The target is the MATH domain of rat ubiquitin carboxyl-terminal hydrolase 7: EATFQFTVERFSRLSESVLSPPCFVRNLPWKIMVMPRFYPDRPHQKSVGFFLQCNAESDSTSWSCHAQAVLKIINYRDDDKSFSRRISHLFFHKENDWGFSNFMAWSEVTDPEKGFIDDDKVTFEVFV

The starting binder is a nanobody, numbered sequentially along its chain: QVQLQESGGGLVQAGGSLRLSCTYSGQTISNYAIGWFRQAPGKERETVATIEWATGDTQYADAVKGRFTISRDNAKDTVYLEMNSLKPEDTAVYYCASLNLRRPSFEWKNWGQGTQVTVSS

Here is the predicted structure of the unmutated complex.
Amino acid sequence: EATFQFTVERFSRLSESVLSPPCFVRNLPWKIMVMPRFYPDRPHQKSVGFFLQCNAESDSTSWSCHAQAVLKIINYRDDDKSFSRRISHLFFHKENDWGFSNFMAWSEVTDPEKGFIDDDKVTFEVFV
Amino acid sequence: QVQLQESGGGLVQAGGSLRLSCTYSGQTISNYAIGWFRQAPGKERETVATIEWATGDTQYADAVKGRFTISRDNAKDTVYLEMNSLKPEDTAVYYCASLNLRRPSFEWKNWGQGTQVTVSS
């Protein structure tokens, strides 16, 4: 079990997915993946996509890891206001990532009065 | 395996009503959005309506707003499309598909075989 964080800079300008450096847990590399998301049928409703990725750069088809994790966006003003969601997933080569396309509303994360964004940076955390 | 099956299509006169069903089987449906789509001959497939299973949030194409209603039945893992005030231009094969909201992919998948709706004047 481990906790690792990834701070996305220039968050308000994010247009594509970003991946954290790997954190090794149980000899598998884990990464935080963050992206702006729209439903295909809701082009003006924007959310934060937040996913945990495991072992995606391996060509192996014989690995698997069932993991429970807590995905959290840090509130730098008050950690009791940090927002988290739990996952439970069997990670393997065909399903090497899991998370939430609509983890939080984009407008909420980028609201300077809410405590999630500072100097256009947002910090994501995974406990796995 | 995630599988979807459409039913309830048929021939109906303009101004009539029809209810389509999309039955879901496989993995946990609460991870998904379900959508109804249609394709008329010689046209591209278009979105009709969608529903996010967990929240019940819906969206409609402008052409069907006020006439069509998408809904879900938690007990039966089924999504419905109630179509009222049908017009000849609603004639199409109707398909349902799913979008896994827990994956980064943004692609509708697991398309059913389709059900024909024909609206005569």

The target's site combines strand residues, including Met33, Met35, Arg37 and Phe51, with loops spanning Phe38 to Arg42 and Lys94 to Asn102. All structures and binding effects here are computed estimates that await experimental testing. Each trial makes replacements in the reference, the best nanobody so far.

## Trial 1: positions 31 and 102

What follows from Asn31 to Thr in CDR1 and Arg102 to Leu in CDR3? The pair is predicted to weaken binding greatly. Thr31 loses the contact with target Trp98. Leu102 keeps the backbone hydrogen bond to target Gly99 but no longer packs against it. Either change could be responsible.

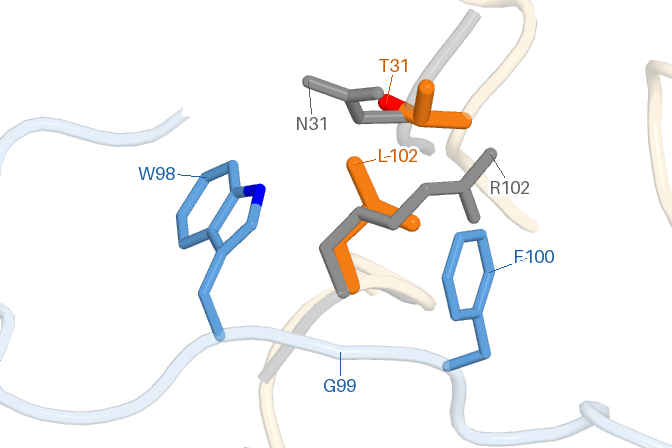
Arg102 to Leu and Asn31 to Thr near target Trp98, Gly99 and Phe100, with old side chains gray, new ones orange and the target blue. Here and below, any dashes link polar atoms that lie close in one sampled model; a bond that most other predictions lack is treated as absent in the text.

## Trial 2: positions 52, 102 and 106

How do Glu52 to Asp, Arg102 to Tyr and Phe106 to Trp fare? The calculation strongly disfavors them. In CDR2, Glu52 hydrogen-bonds to target Tyr39 and Asn102, and the shorter Asp seems unable to reach. Tyr102 loses packing on target Gly99, while Trp106 keeps the old contacts and adds target Ser101.

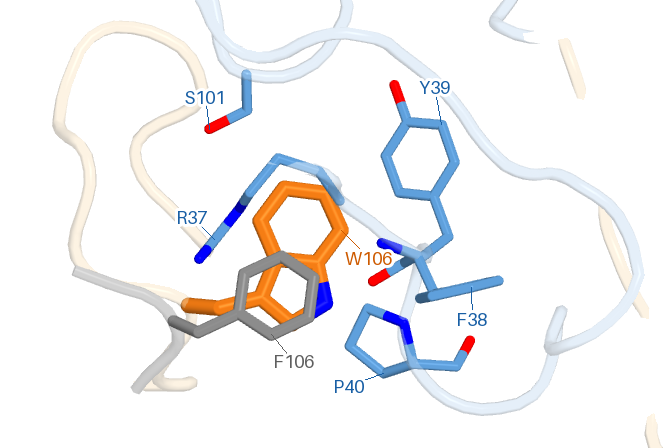
Phe106 to Trp beside target Arg37 through Pro40 and Ser101.

## Trial 3: positions 57 and 99

What about Asp57 to Leu with Leu99 to Met? The modelled interaction is essentially unchanged. Leu57 cannot keep the salt bridge to target Arg42, and Met99 only grazes target Pro40, suggesting that neither original contact is essential.

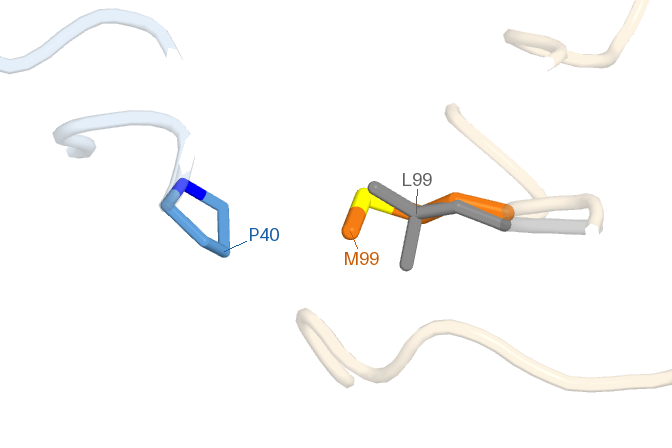
Leu99 to Met near target Pro40.

## Trial 4: positions 52 and 103

What happens with Glu52 to Val and Arg103 to Tyr? There is a large predicted loss. Val52 has no polar group for Glu's hydrogen bonds. Tyr103 still lies against target Trp98 and hydrogen-bonds to target Glu95, but lacks the charge for Arg's salt bridge to target Asp97.

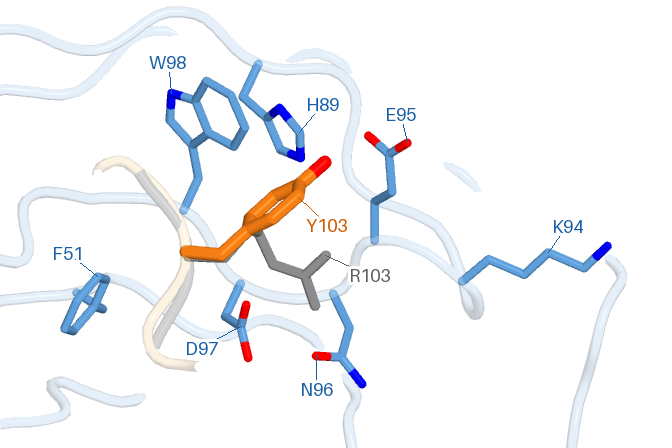
Arg103 to Tyr beside target Lys94 through Trp98.

## Trial 5: positions 52, 102 and 108

How does the nanobody take Glu52 to Leu, Arg102 to Tyr and Trp108 to Ile? The modelled interface deteriorates sharply. Leu52 makes no lasting contact, Tyr102 again loses packing on target Gly99, and Ile108 gives up a faint touch on target Pro40. Glu52's hydrogen bonds look valuable, though it is never replaced alone.

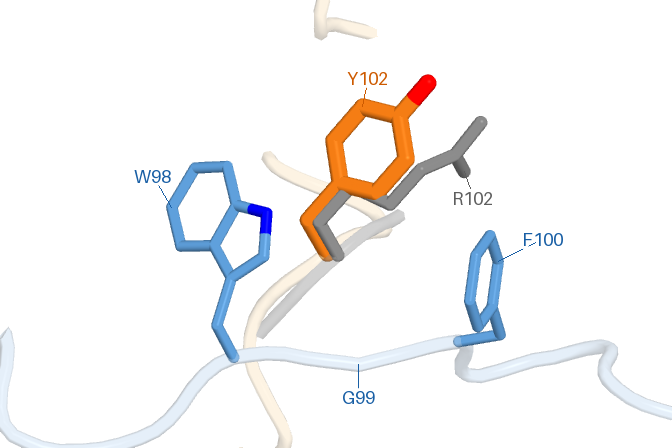
Arg102 to Tyr near target Trp98, Gly99 and Phe100.

## Trial 6: positions 102 and 107

What comes of Arg102 to Gly and Glu107 to Val? Binding is predicted to weaken greatly. Gly102 retains the backbone bond to target Gly99 but has no side chain to cover target Trp98 and Phe100. That is the likelier cause, since neither residue at 107 holds a contact.

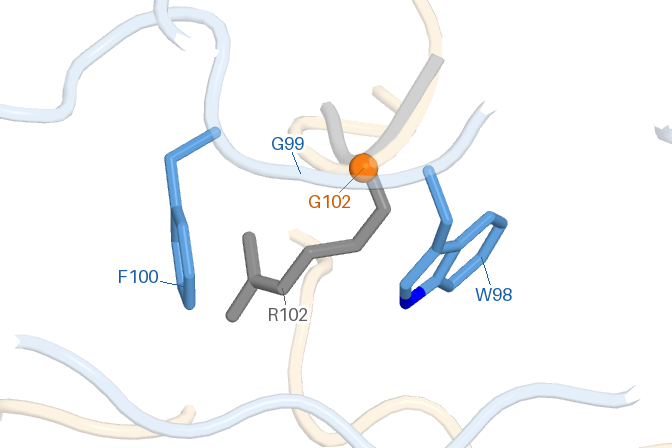
Arg102 to Gly near target Trp98, Gly99 and Phe100.

## Trial 7: positions 100 and 102

And Asn100 to Val with Arg102 to Ile? The calculation shows no clear preference. Val100 drops only marginal contacts. Ile102 reproduces Arg's backbone bond and its packing on target Trp98, Gly99 and Phe100, so nonpolar contact may matter more here than charge.

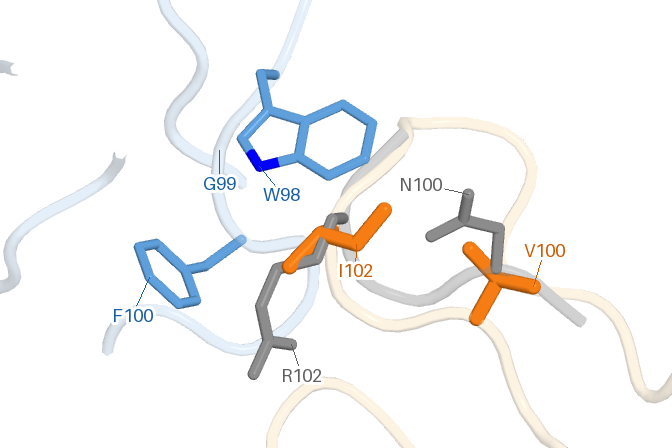
Arg102 to Ile and Asn100 to Val near target Trp98, Gly99 and Phe100.

## Trial 8: positions 27 and 105

What do Gln27 to Glu and Ser105 to Gly do? Predicted binding stays about level. Both original residues merely brush the target. Glu27 loses its touch on target Glu95, while Gly105 gains a backbone hydrogen bond to target Arg37, perhaps offsetting contacts lost elsewhere.

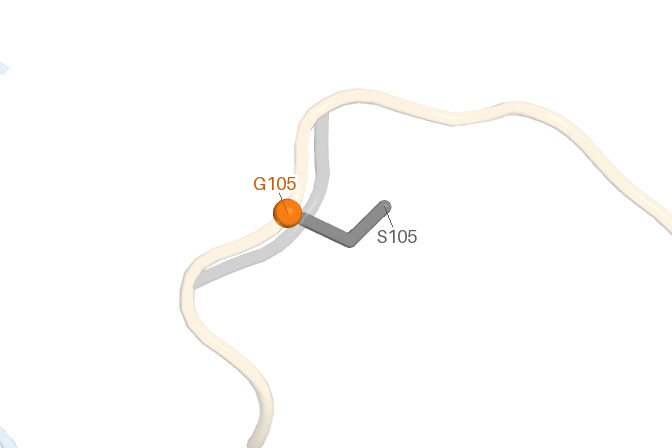
Ser105 to Gly, with no target residue close enough to draw.

## Trial 9: positions 103, 104 and 106

How do Arg103 to Met, Pro104 to Arg and Phe106 to Ser fare? The modelled interaction gets weaker. Met103 loses the salt bridge to target Asp97, although Arg104 forms one and keeps Pro's packing. Small, polar Ser106 abandons most of the ring's contact with target Arg37 through Pro40.

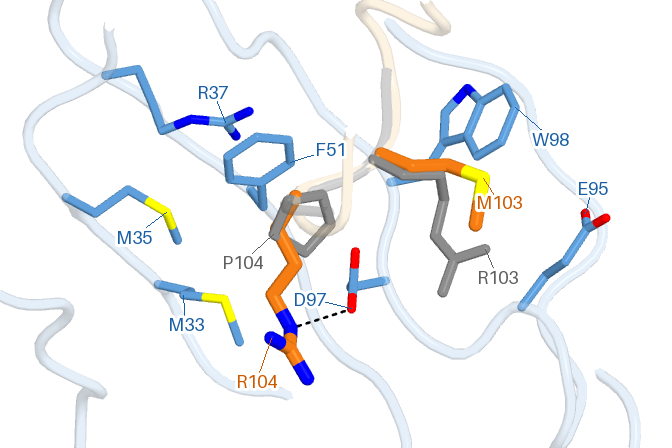
Pro104 to Arg and Arg103 to Met near target Met33, Met35, Phe51, Asp97 and Trp98.

## Trial 10: positions 59 and 99

What follows from Gln59 to Tyr and Leu99 to Phe? The modelled interface improves, and this becomes the reference. Tyr59 packs against target Arg42, as Gln did, while Phe99 reaches target Tyr39 as well as Pro40. The rings plausibly cover this loop better, but their contributions cannot be separated.

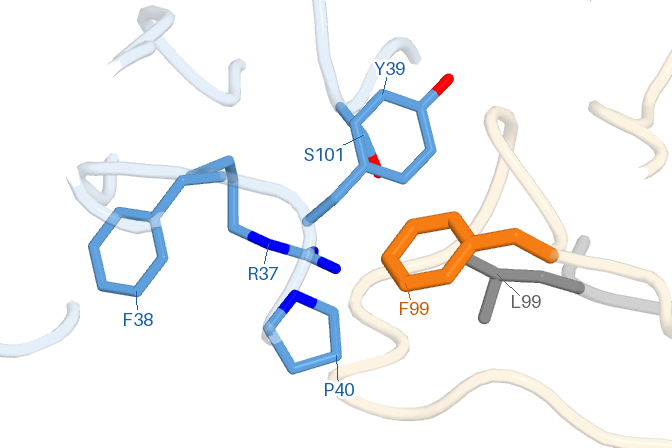
Leu99 to Phe beside target Arg37 through Pro40.

## Trial 11: positions 31, 99 and 101

What about Asn31 to Leu, Phe99 to Met and Leu101 to Ala? They bring a large predicted loss. Leu31 leaves target Trp98, and both Met99 and Ala101 lose contact with target Tyr39. Ala101 keeps its backbone bonds to target Ser101, which points toward lost packing as the cost.

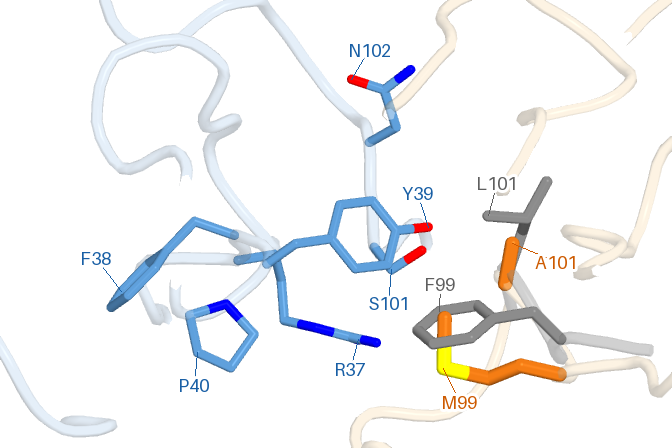
Leu101 to Ala and Phe99 to Met near target Tyr39, Pro40 and Ser101.

## Trial 12: positions 33, 101 and 104

What happens with Ala33 to Pro, Leu101 to Phe and Pro104 to Lys? They are strongly disfavored by the calculation, which finds no reliable binding arrangement. In the reference, Ala33 and Leu101 touch target Tyr39, and Pro104 rests on the target's strands. Crowding or altered loop shape is possible, but there are no dependable new contacts to judge from.

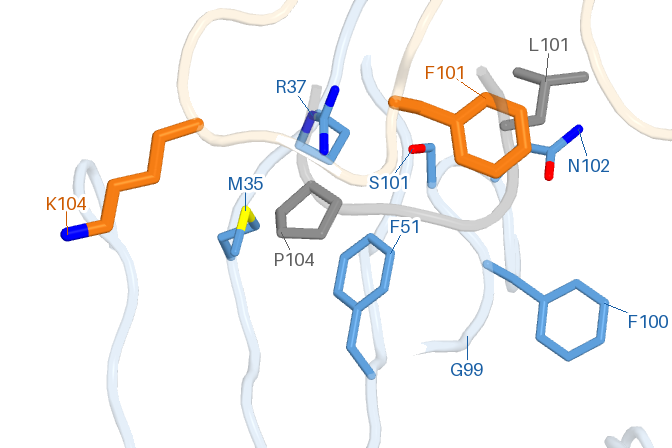
Leu101 to Phe and Pro104 to Lys, laid onto the reference pose near target Met35, Arg37, Phe51 and Ser101.

## Trial 13: positions 59 and 102

How do Tyr59 to Glu and Arg102 to His compare? They are predicted to weaken binding. Glu59 adds a salt bridge to target Arg42, and His102 preserves Arg's contacts. However, the nanobody's Ala33 and Phe99 both come away from target Tyr39, which may outweigh the new charge pair.

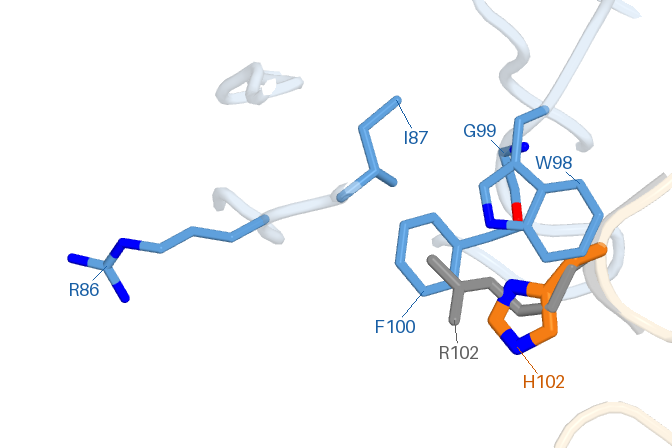
Arg102 to His near target Arg86, Ile87, Trp98 and Phe100.

## Trial 14: positions 99 and 103

What comes of Phe99 to Met and Arg103 to Lys? The modelled interaction hardly changes. Met99 keeps target Pro40 but loses Tyr39. Lys103 stays against target Trp98 and moves the salt bridge from target Asp97 to Glu95, suggesting that either positive side chain suits this acidic loop.

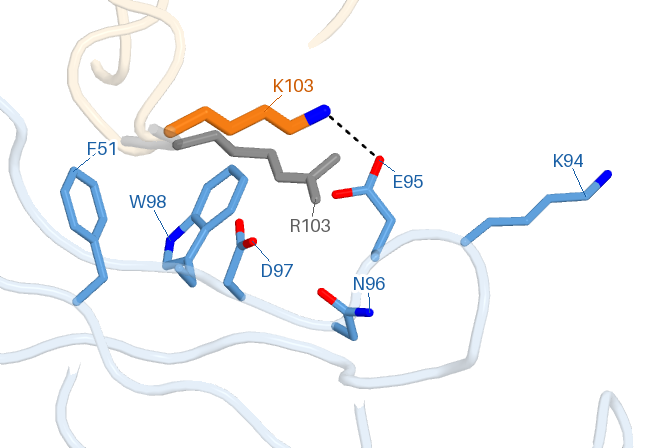
Arg103 to Lys beside target Glu95, Asp97 and Trp98.

## Trial 15: positions 104 and 107

What do Pro104 to Ser and Glu107 to Gly do? They give a predicted gain and are carried forward. Ser104 gives up some nonpolar packing but keeps target Phe51 and hydrogen-bonds to target Arg37 and Asp97. Unlike Pro, it has a backbone NH and a hydroxyl to offer. Gly107 makes no lasting contact, though it could help through loop flexibility.

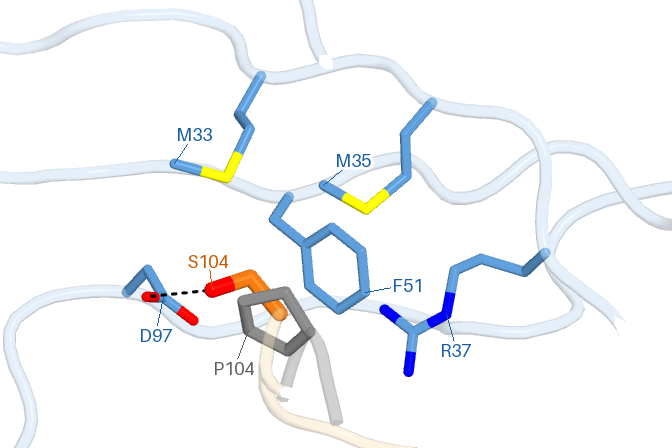
Pro104 to Ser among target Met33, Met35, Arg37, Phe51 and Asp97.

## Trial 16: positions 28, 50 and 99

How do Thr28 to Asn, Thr50 to Phe and Phe99 to Leu fare? The modelled interaction gets stronger, making this the reference. Phe50 trades a hydrogen bond to target Arg42 for packing across target Tyr39, Asp41 and Arg42. That is the likeliest source of the gain, since Leu99 simply maintains contact with target Tyr39 and position 28 stays off the interface.

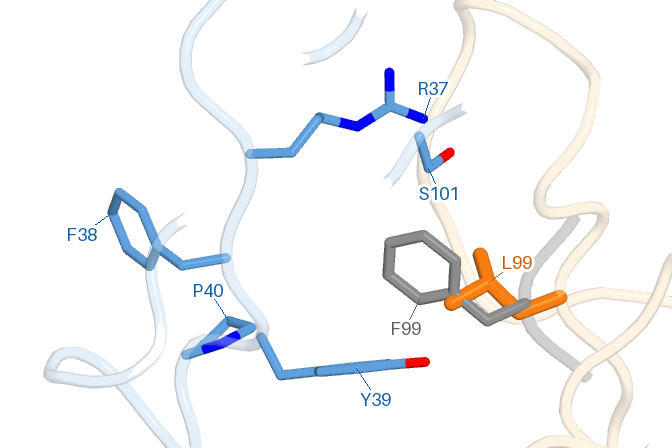
Phe99 to Leu beside target Arg37 through Pro40.

## Trial 17: positions 50 and 108

What follows from Phe50 to Thr and Trp108 to Tyr? The modelled interface deteriorates. Thr50 hydrogen-bonds to target Asp41 and Arg42, but both positions lose their packing on target Tyr39. Covering this loop appears more useful than adding those polar bonds.

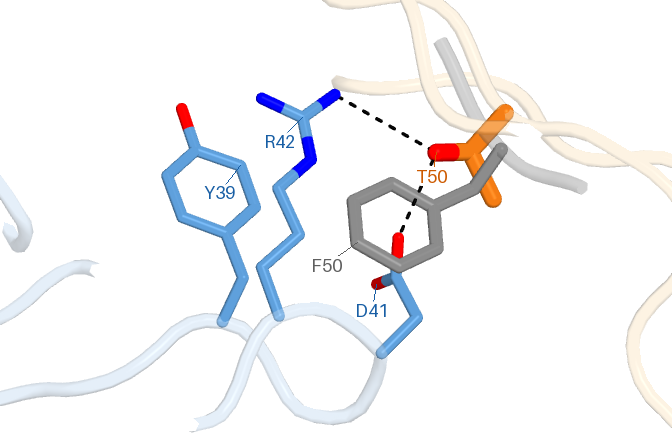
Phe50 to Thr near target Tyr39, Asp41 and Arg42.

## What the target wants

The best design comes from trial 16 and is predicted to bind far more strongly than the start. It carries Thr28 to Asn, Thr50 to Phe, Gln59 to Tyr, Pro104 to Ser and Glu107 to Gly: QVQLQESGGGLVQAGGSLRLSCTYSGQNISNYAIGWFRQAPGKERETVAFIEWATGDTYYADAVKGRFTISRDNAKDTVYLEMNSLKPEDTAVYYCASLNLRRSSFGWKNWGQGTQVTVSS

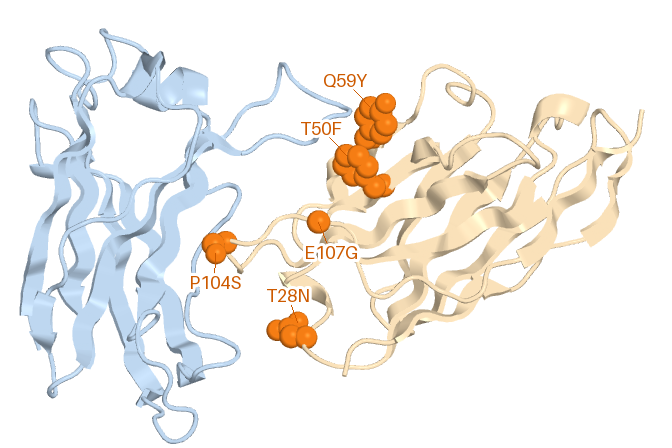
The final complex, with the target pale blue, the nanobody pale orange and side chains that differ from the start as orange spheres.

The predictions favor broad packing over the target loop from Phe38 to Arg42, especially Tyr39. The nanobody supplies it with aromatic residues at 50, 59, 106 and 108 and Leu or Phe at 99, while Glu52 hydrogen-bonds to target Tyr39 and Asn102.

Along CDR3, they favor backbone bonds from Leu101 and position 102 to target Ser101 and Gly99, with Arg or Ile at 102 covering target Trp98 and Phe100. Position 103 suits a positive side chain facing target Glu95 and Asp97, and 104 suits a small, polar Ser between target Arg37 and Asp97.

The calculation disfavors designs that replace Asn31, Glu52 or Leu101, remove the charge at 103, shrink 102 to Gly or 106 to Ser, or put a long basic residue at 104. Because replacements always come in groups, these preferences remain inferences.